# Substitutions in a minibinder against an Lcl C-terminal domain protein

The target was an Lcl C-terminal domain-containing protein from Alteromonadaceae, possibly a single domain of it.

Target sequence: MRVLCLFCFFISYVATSQTCLPDFDASLTIDEFVDNANGTVTDVSLGLVWMRCSLGQTWENETCTGDASELTWQQALQAAHGYKYAEQLGWRVPNMKELASLTERSCVRPAINEFFFPNTSSDDYWTSTPSVVDPKRAWVIAFFNSSNSLKDKKRFVFTRLVKTAD

Starting minibinder, 79 residues: DSESEELYARIVELVARLLKAIGDDDEQFAALMEVRDMLDNGESFSSIEELAKFFKDNPEALKIFKELIEVLKKFKASQ

Predicted structure:
Amino acid sequence: MRVLCLFCFFISYVATSQTCLPDFDASLTIDEFVDNANGTVTDVSLGLVWMRCSLGQTWENETCTGDASELTWQQALQAAHGYKYAEQLGWRVPNMKELASLTERSCVRPAINEFFFPNTSSDDYWTSTPSVVDPKRAWVIAFFNSSNSLKDKKRFVFTRLVKTAD
Amino acid sequence: DSESEELYARIVELVARLLKAIGDDDEQFAALMEVRDMLDNGESFSSIEELAKFFKDNPEALKIFKELIEVLKKFKASQ
């Protein structure tokens, strides 16, 4: 009986290996990023500019250093408001479709292309998309396994900012 | 079981078609994702069917959504 429990534990770890969500991959993605050499990358097909680092990390030496901020949903939205990065304004929390596009582009790995997005936490990231049925919850994308789910807006969750390309 | 596999393939097809019909509408996209969350939490199909209201102004998406719910009911019954 204890051997069976250990087997279930191993199955749980294997179940967290990479998957691509076929329903989103077929309709949404082209796997092309342009490095802007300033801590940002451009998704040309979608007209989006992404921060390479999670909010709270520092872009230095071609990578993201330091601890990413864990924020409530309101704190993430407020932190993006008026945020200046790479001499640019217009940064925001991505909506669900936008953030999910990063997982579709990383079907080689469970979550994201780590060459473009180094040191991304294998955890939940906020979207700006609230639940349509529960006002206390908003959508997250988990870069651990490319899943999406609803989380309480008061949870502390990671954030990656995006802007519309100029 | 081949019936369950056919129903699953139909679900995948319907979701792909629905995503194309939704386009960039964030609210309709969120409503589609609520279906999976509600199923995972054991919500009734009568509650899930109420999400149809979010597609009222998108007749193509509404038609596909209603078909998706019917196939999901059959798939659940096959489990």

At the start, the binder's second helix lay across target Met96, Trp139 and the loop from Thr129 to Val132, while binder Asp24 and Asp37 formed salt bridges with target Lys97 and Arg137, respectively. All structures and binding effects were evaluated by computation, and none was measured. Each mutant was built on and compared with the template, meaning the best design up to that point.

## The binder's first helix and the target's Val132 loop

L19F replaced Leu19, a residue in the binder's first helix with no stable contact with the target. As long as L19F was included, the binder was predicted to underperform the template. The mutant could not be placed reliably on the target. The larger ring may have disturbed the binder's own packing, but the contacts gave no explanation.

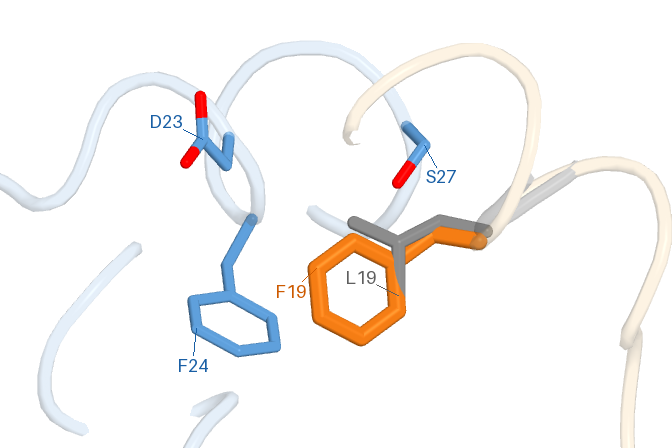
L19F overlaid on the template's pose near target Asp23, Phe24 and Ser27, with the old side chain gray, the new one orange and target residues blue. Dashes in these pictures mark polar contacts in a single prediction; only those that persist from model to model count as bonds in the text.

L19I+A30M changed the same leucine along with binder Ala30, which grazed target Thr129, Pro130, Val132 and Trp139 from the second helix. With both substitutions, engagement with the target was expected to be impaired. No dependable binding arrangement emerged. Methionine may have been too long for the space around Ala30, although the isoleucine could also have been responsible.

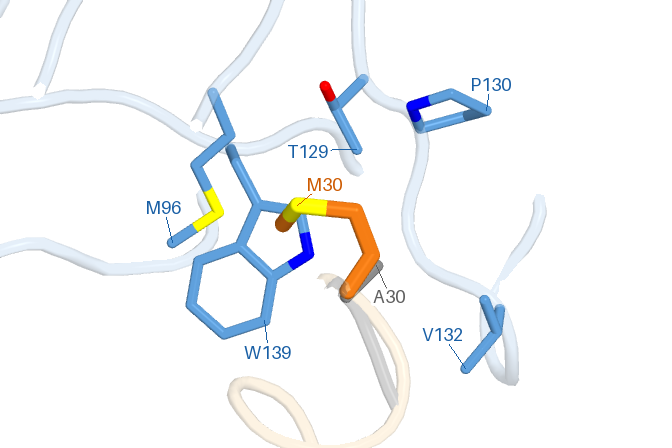
A30M overlaid on the template's pose among target Met96, Thr129, Pro130, Val132 and Trp139.

V12T altered another first-helix residue, Val12, which made no lasting target contact. According to the prediction, this mutant bound worse than the template. Its position on the target was uncertain. Threonine resembles valine in shape but carries a hydroxyl, so any cost may have arisen within the binder's fold.

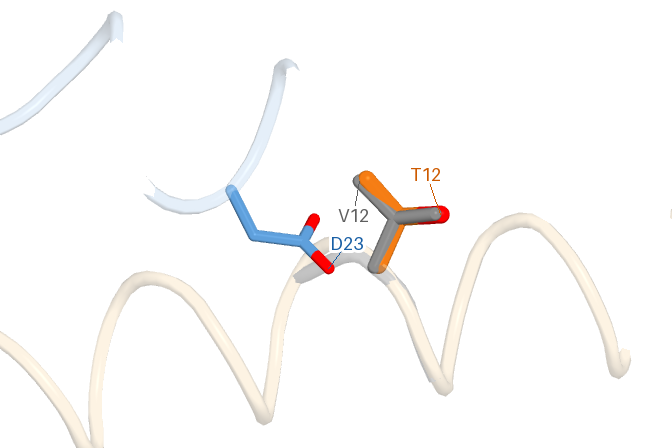
V12T overlaid on the template's pose, with target Asp23.

E27Y+F54L changed two binder neighbors of target Val132: Glu27 brushed it from the second helix, and Phe54 rested against it from the third. With the pair in place, the modelled target was engaged less well than by the template. The complex was too uncertain to yield contacts. Leucine may have covered Val132 less fully, or tyrosine may have crowded it.

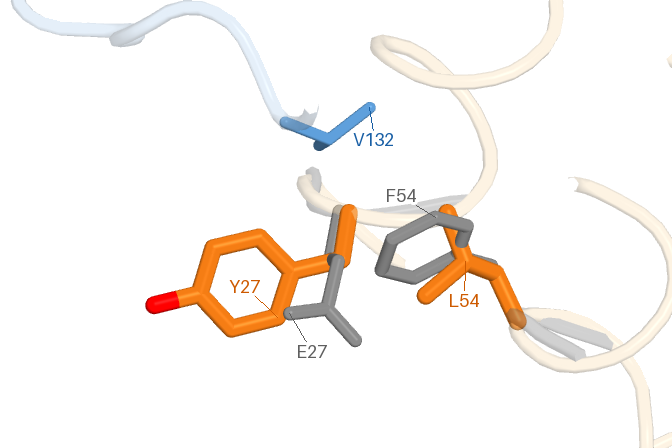
F54L and E27Y overlaid on the template's pose around target Val132.

A31R lengthened binder Ala31, a second-helix residue in faint contact with target Val132. The substitution was predicted to render the binder far less potent than the template. No trustworthy placement was found, suggesting that a long, charged side chain fitted poorly beside this hydrophobic stretch of loop.

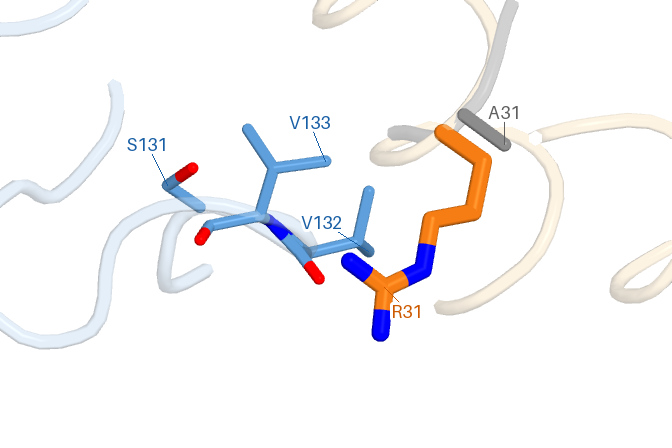
A31R overlaid on the template's pose beside target Ser131, Val132 and Val133.

## The second helix over target Met96 and Val132

V12I+F29D combined a change at binder Val12, which had no regular target partner, with one at Phe29, whose ring lay against target Met96. The computed outcome was a loss of binding. The mutant had no well-defined place on the target. A carboxylate would be a poor partner for methionine, though the effect of V12I was not separated out.

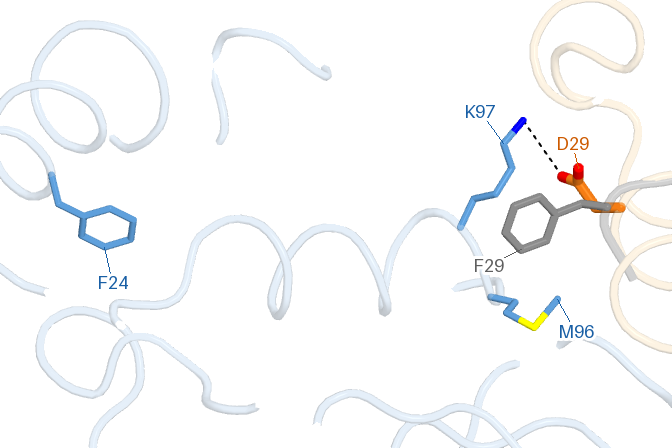
F29D with target Phe24, Met96 and Lys97.

F29D+M33T replaced both binder Phe29, which touched target Met96, and Met33, which touched Met96 and Trp139. With these included, the binder was predicted to fall far short of the template. Its docking was unreliable. Two short, polar side chains probably left this hydrophobic patch poorly covered.

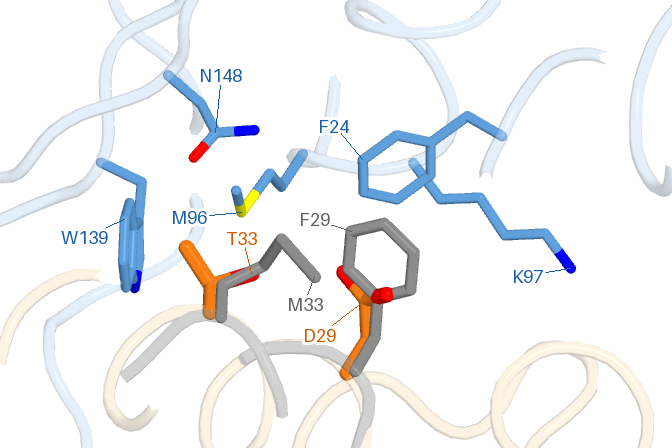
M33T and F29D overlaid on the template's pose, with target Phe24, Met96, Lys97, Trp139 and Asn148.

A31Q returned to binder Ala31 and its light contact with target Val132. If the binder took on this substitution, its engagement was expected to be severely impaired. The model could not position the mutant with confidence. Since neutral glutamine fared much as arginine had, bulk or polarity seemed a likelier cause than charge alone.

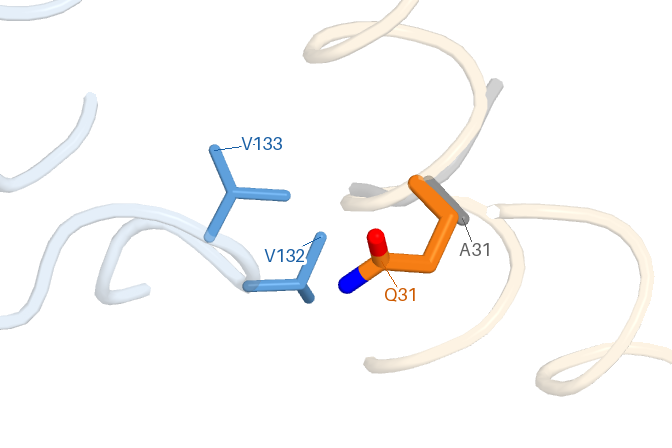
A31Q overlaid on the template's pose beside target Val132 and Val133.

F29Y+D37E changed binder Phe29, against target Met96, and Asp37, which formed the salt bridge with target Arg137 and touched Leu150. According to the prediction, this mutant bound far better, and it became the template. The binder shifted on the target. Tyr29 kept Met96 and reached Lys97, while Glu37 gave up the salt bridge and lay against Trp139 and Leu150. Binder Glu34 also gained target Val133. The preserved ring and the extra methylene may together have allowed broader packing, but neither substitution was tested alone.

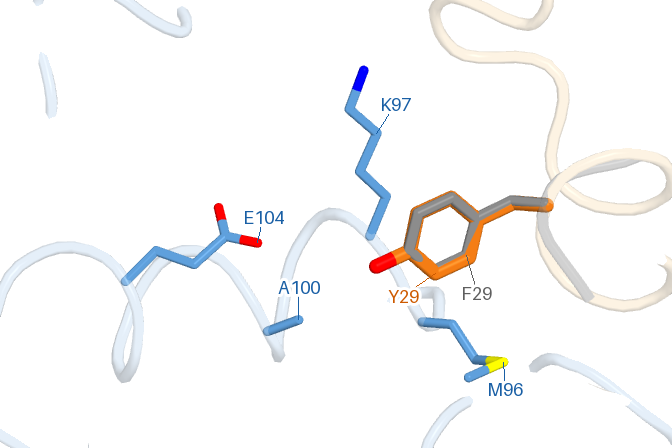
F29Y with target Met96, Lys97, Ala100 and Glu104, the old binder overlaid on the new pose.

## The target's N-terminal helix and Ser131 loop

Y8K replaced binder Tyr8, which in the new template leaned from the first helix against target Leu6. With Y8K in place, the target was predicted to be engaged about as well as before, and the template was kept. The binder moved, and Lys8 found no stable partner. The Leu6 contact therefore seemed to contribute little, unless the movement compensated for it.

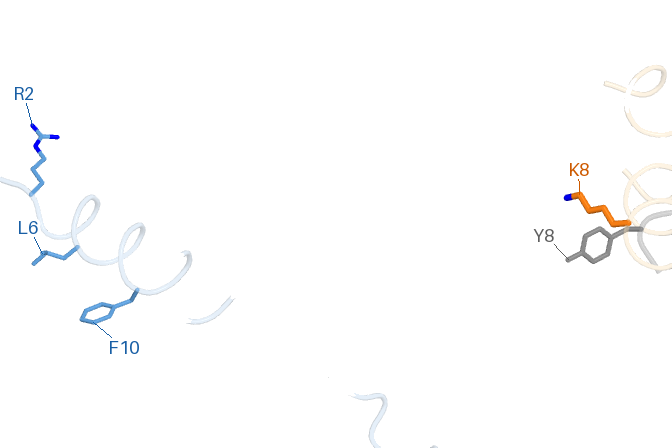
Y8K with target Arg2, Leu6 and Phe10.

E34A truncated binder Glu34, which hydrogen-bonded to target Ser131 and lay against Val132, Val133 and Trp139. In the model, this rendered the binder far less potent than the template. No credible arrangement of the complex remained. Glutamate had probably served two purposes, with its carboxylate accepting the hydrogen bond and its methylenes meeting the hydrophobic side chains, and alanine could replace neither.

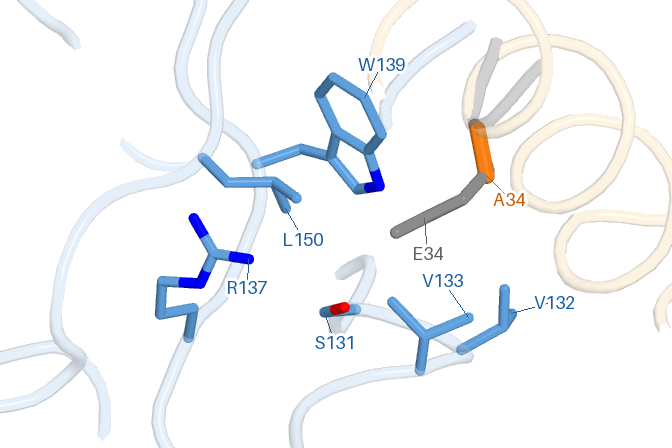
E34A with target Ser131, Val132, Val133, Arg137, Trp139 and Leu150.

R36D+D40E changed two residues further along the binder's second helix. Arg36 touched target Phe7 and hydrogen-bonded to both the backbone and side chain of Asn148, whereas Asp40 had no consistent partner. The predicted outcome was a loss of binding. In a shifted pose, Asp36 formed a salt bridge with target Arg2, hydrogen-bonded to the Leu6 backbone and touched Cys5 and Leu6. Glu40 also met Arg2, but binder Glu37 lost target Trp139. The new contacts apparently did not make up for those lost at Asn148 and Trp139.

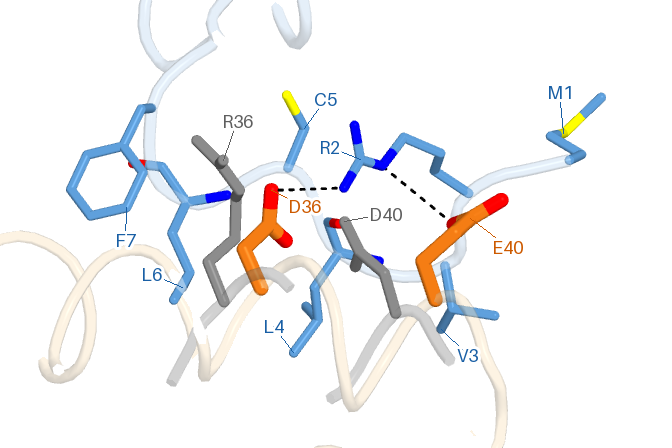
R36D and D40E with the target's N-terminal residues, Met1 through Phe7.

## Binder residues around target Val132 and Trp139

L51E put a charge at binder Leu51, a third-helix residue that skimmed target Val132 and Val133. As long as it was included, the binder was expected to underperform the template by a wide margin. The mutant could not be docked convincingly. So faint a contact hardly explained the loss, and the carboxylate may instead have been unwelcome near the valines or in the binder's own core.

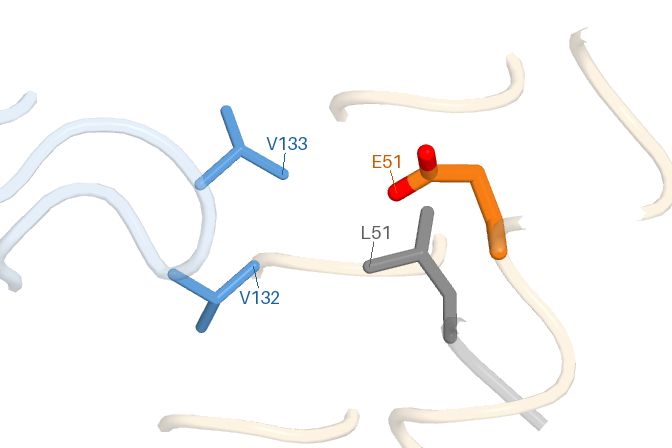
L51E beside target Val132 and Val133.

A30G+L72I changed binder Ala30, in glancing contact with target Met96, Thr129, Pro130, Val132 and Trp139, and Leu72, a fourth-helix residue without a steady partner. With both, predicted engagement was impaired relative to the template. Gly30 only brushed Thr129 and Trp139, and Ile72 still made no lasting contact. Losing the methyl group may have left a gap or loosened the helix, although L72I could have contributed.

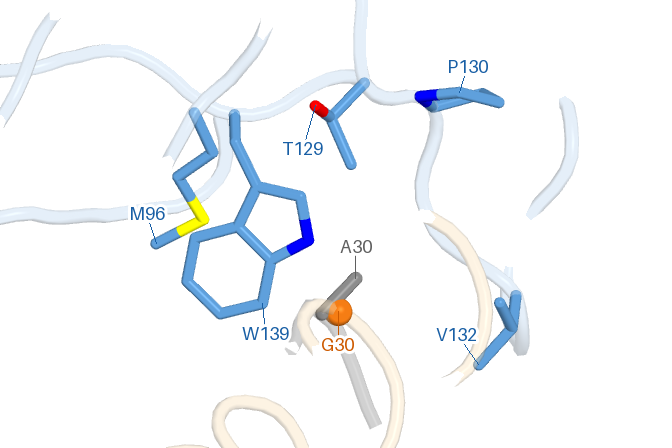
A30G among target Met96, Thr129, Pro130, Val132 and Trp139.

M33F replaced binder Met33, which lay against target Ile11, Met96 and Trp139. According to the prediction, the mutant bound better, and it became the template. Phe33 kept Met96 and Trp139, lost Ile11, and added Phe7 and Asn148. Binder Asp40 also gained target Leu4. The broad, rigid ring probably filled the space between target Phe7 and Trp139 better than methionine had.

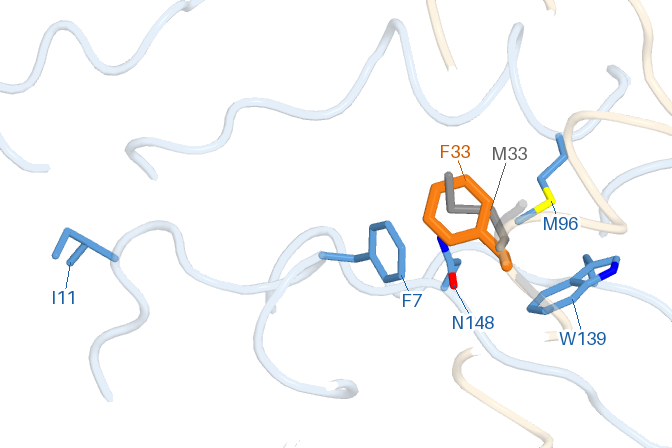
M33F among target Phe7, Ile11, Met96, Trp139 and Asn148.

F33L+R36D changed binder Phe33, with those four partners, and Arg36, which touched target Leu4 and Phe7 and hydrogen-bonded twice to Asn148. With the pair in place, the modelled target was engaged far worse than by the template. The binder shifted, leaving Leu33 with only Met96 and Trp139, and Asp36 with only Leu4. Binder Tyr8 lost target Leu6, and Glu37 lost Trp139. Both smaller residues had let go of Phe7 and Asn148, a likely cause that could not be assigned to either alone.

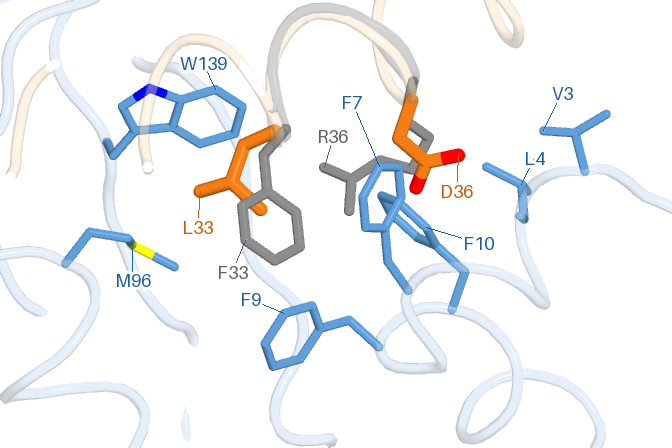
R36D and F33L with target Val3, Leu4, Phe7, Phe9, Phe10, Met96 and Trp139.

F33P+R36D again replaced binder Phe33 and Arg36, which shared target Phe7 and Asn148 as partners. These substitutions were predicted to render the binder far less potent than the template. Its placement was unresolved. Proline lacks the backbone NH that a helix needs and may have distorted the second helix, while aspartate could not donate arginine's hydrogen bonds.

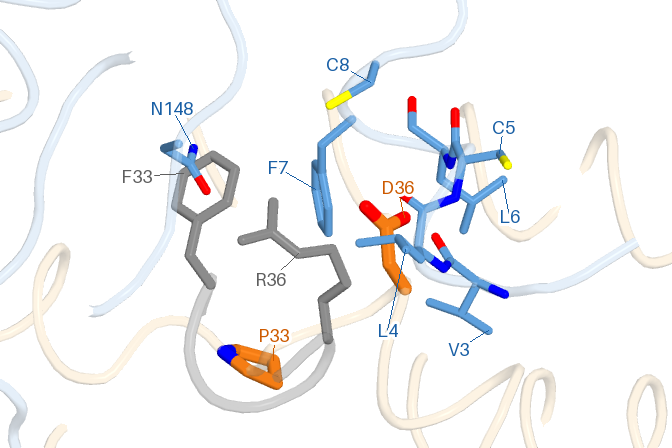
R36D and F33P overlaid on the template's pose, with target Val3 through Cys8 and Asn148.

## What the target favored

The best design carried F29Y+M33F+D37E. It was predicted to bind far better than the starting design, and its interface was modelled with confidence.

Final sequence: DSESEELYARIVELVARLLKAIGDDDEQYAALFEVREMLDNGESFSSIEELAKFFKDNPEALKIFKELIEVLKKFKASQ

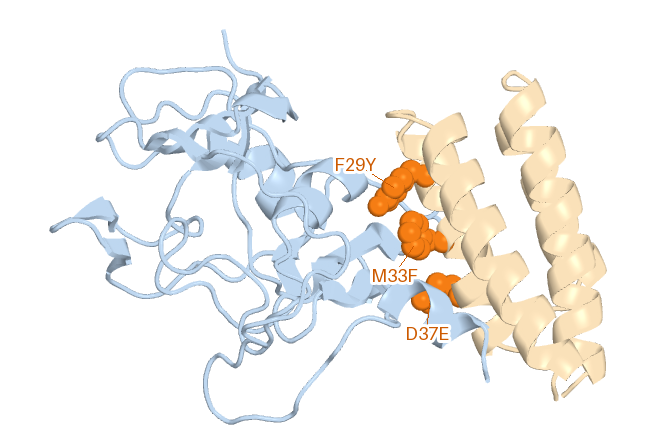
The final complex, with the target pale blue, the binder pale orange and side chains that differ from the start shown as orange spheres.

The predictions favored an interface carried by the binder's second helix. They preferred aromatic rings at position 29, against target Met96 and Lys97, and at position 33, among target Phe7, Met96, Trp139 and Asn148. Glutamate suited position 34, where it joined a hydrogen bond to target Ser131 with hydrophobic packing. Glutamate at 37, introduced only alongside Tyr29, lay against target Trp139 and Leu150, and the Arg137 salt bridge appeared dispensable. Arginine at 36 supplied hydrogen bonds to target Asn148, and every mutant with aspartate there fared worse, though each carried a second substitution. Binder Gly23, Asp24 and Asp26 held the edge at target Lys97, Asn95 and Thr129 but were never varied.

Beside target Val132, the predictions favored alanine at binder position 31 and leucine at 51, and paired substitutions gave weaker support for keeping Ala30 and Phe54. They argued against long polar side chains at 31, a carboxylate at 29 or 51, truncation at 34, and smaller residues or proline at 33. Even Val12 and Leu19, without stable target contacts, were better left unchanged.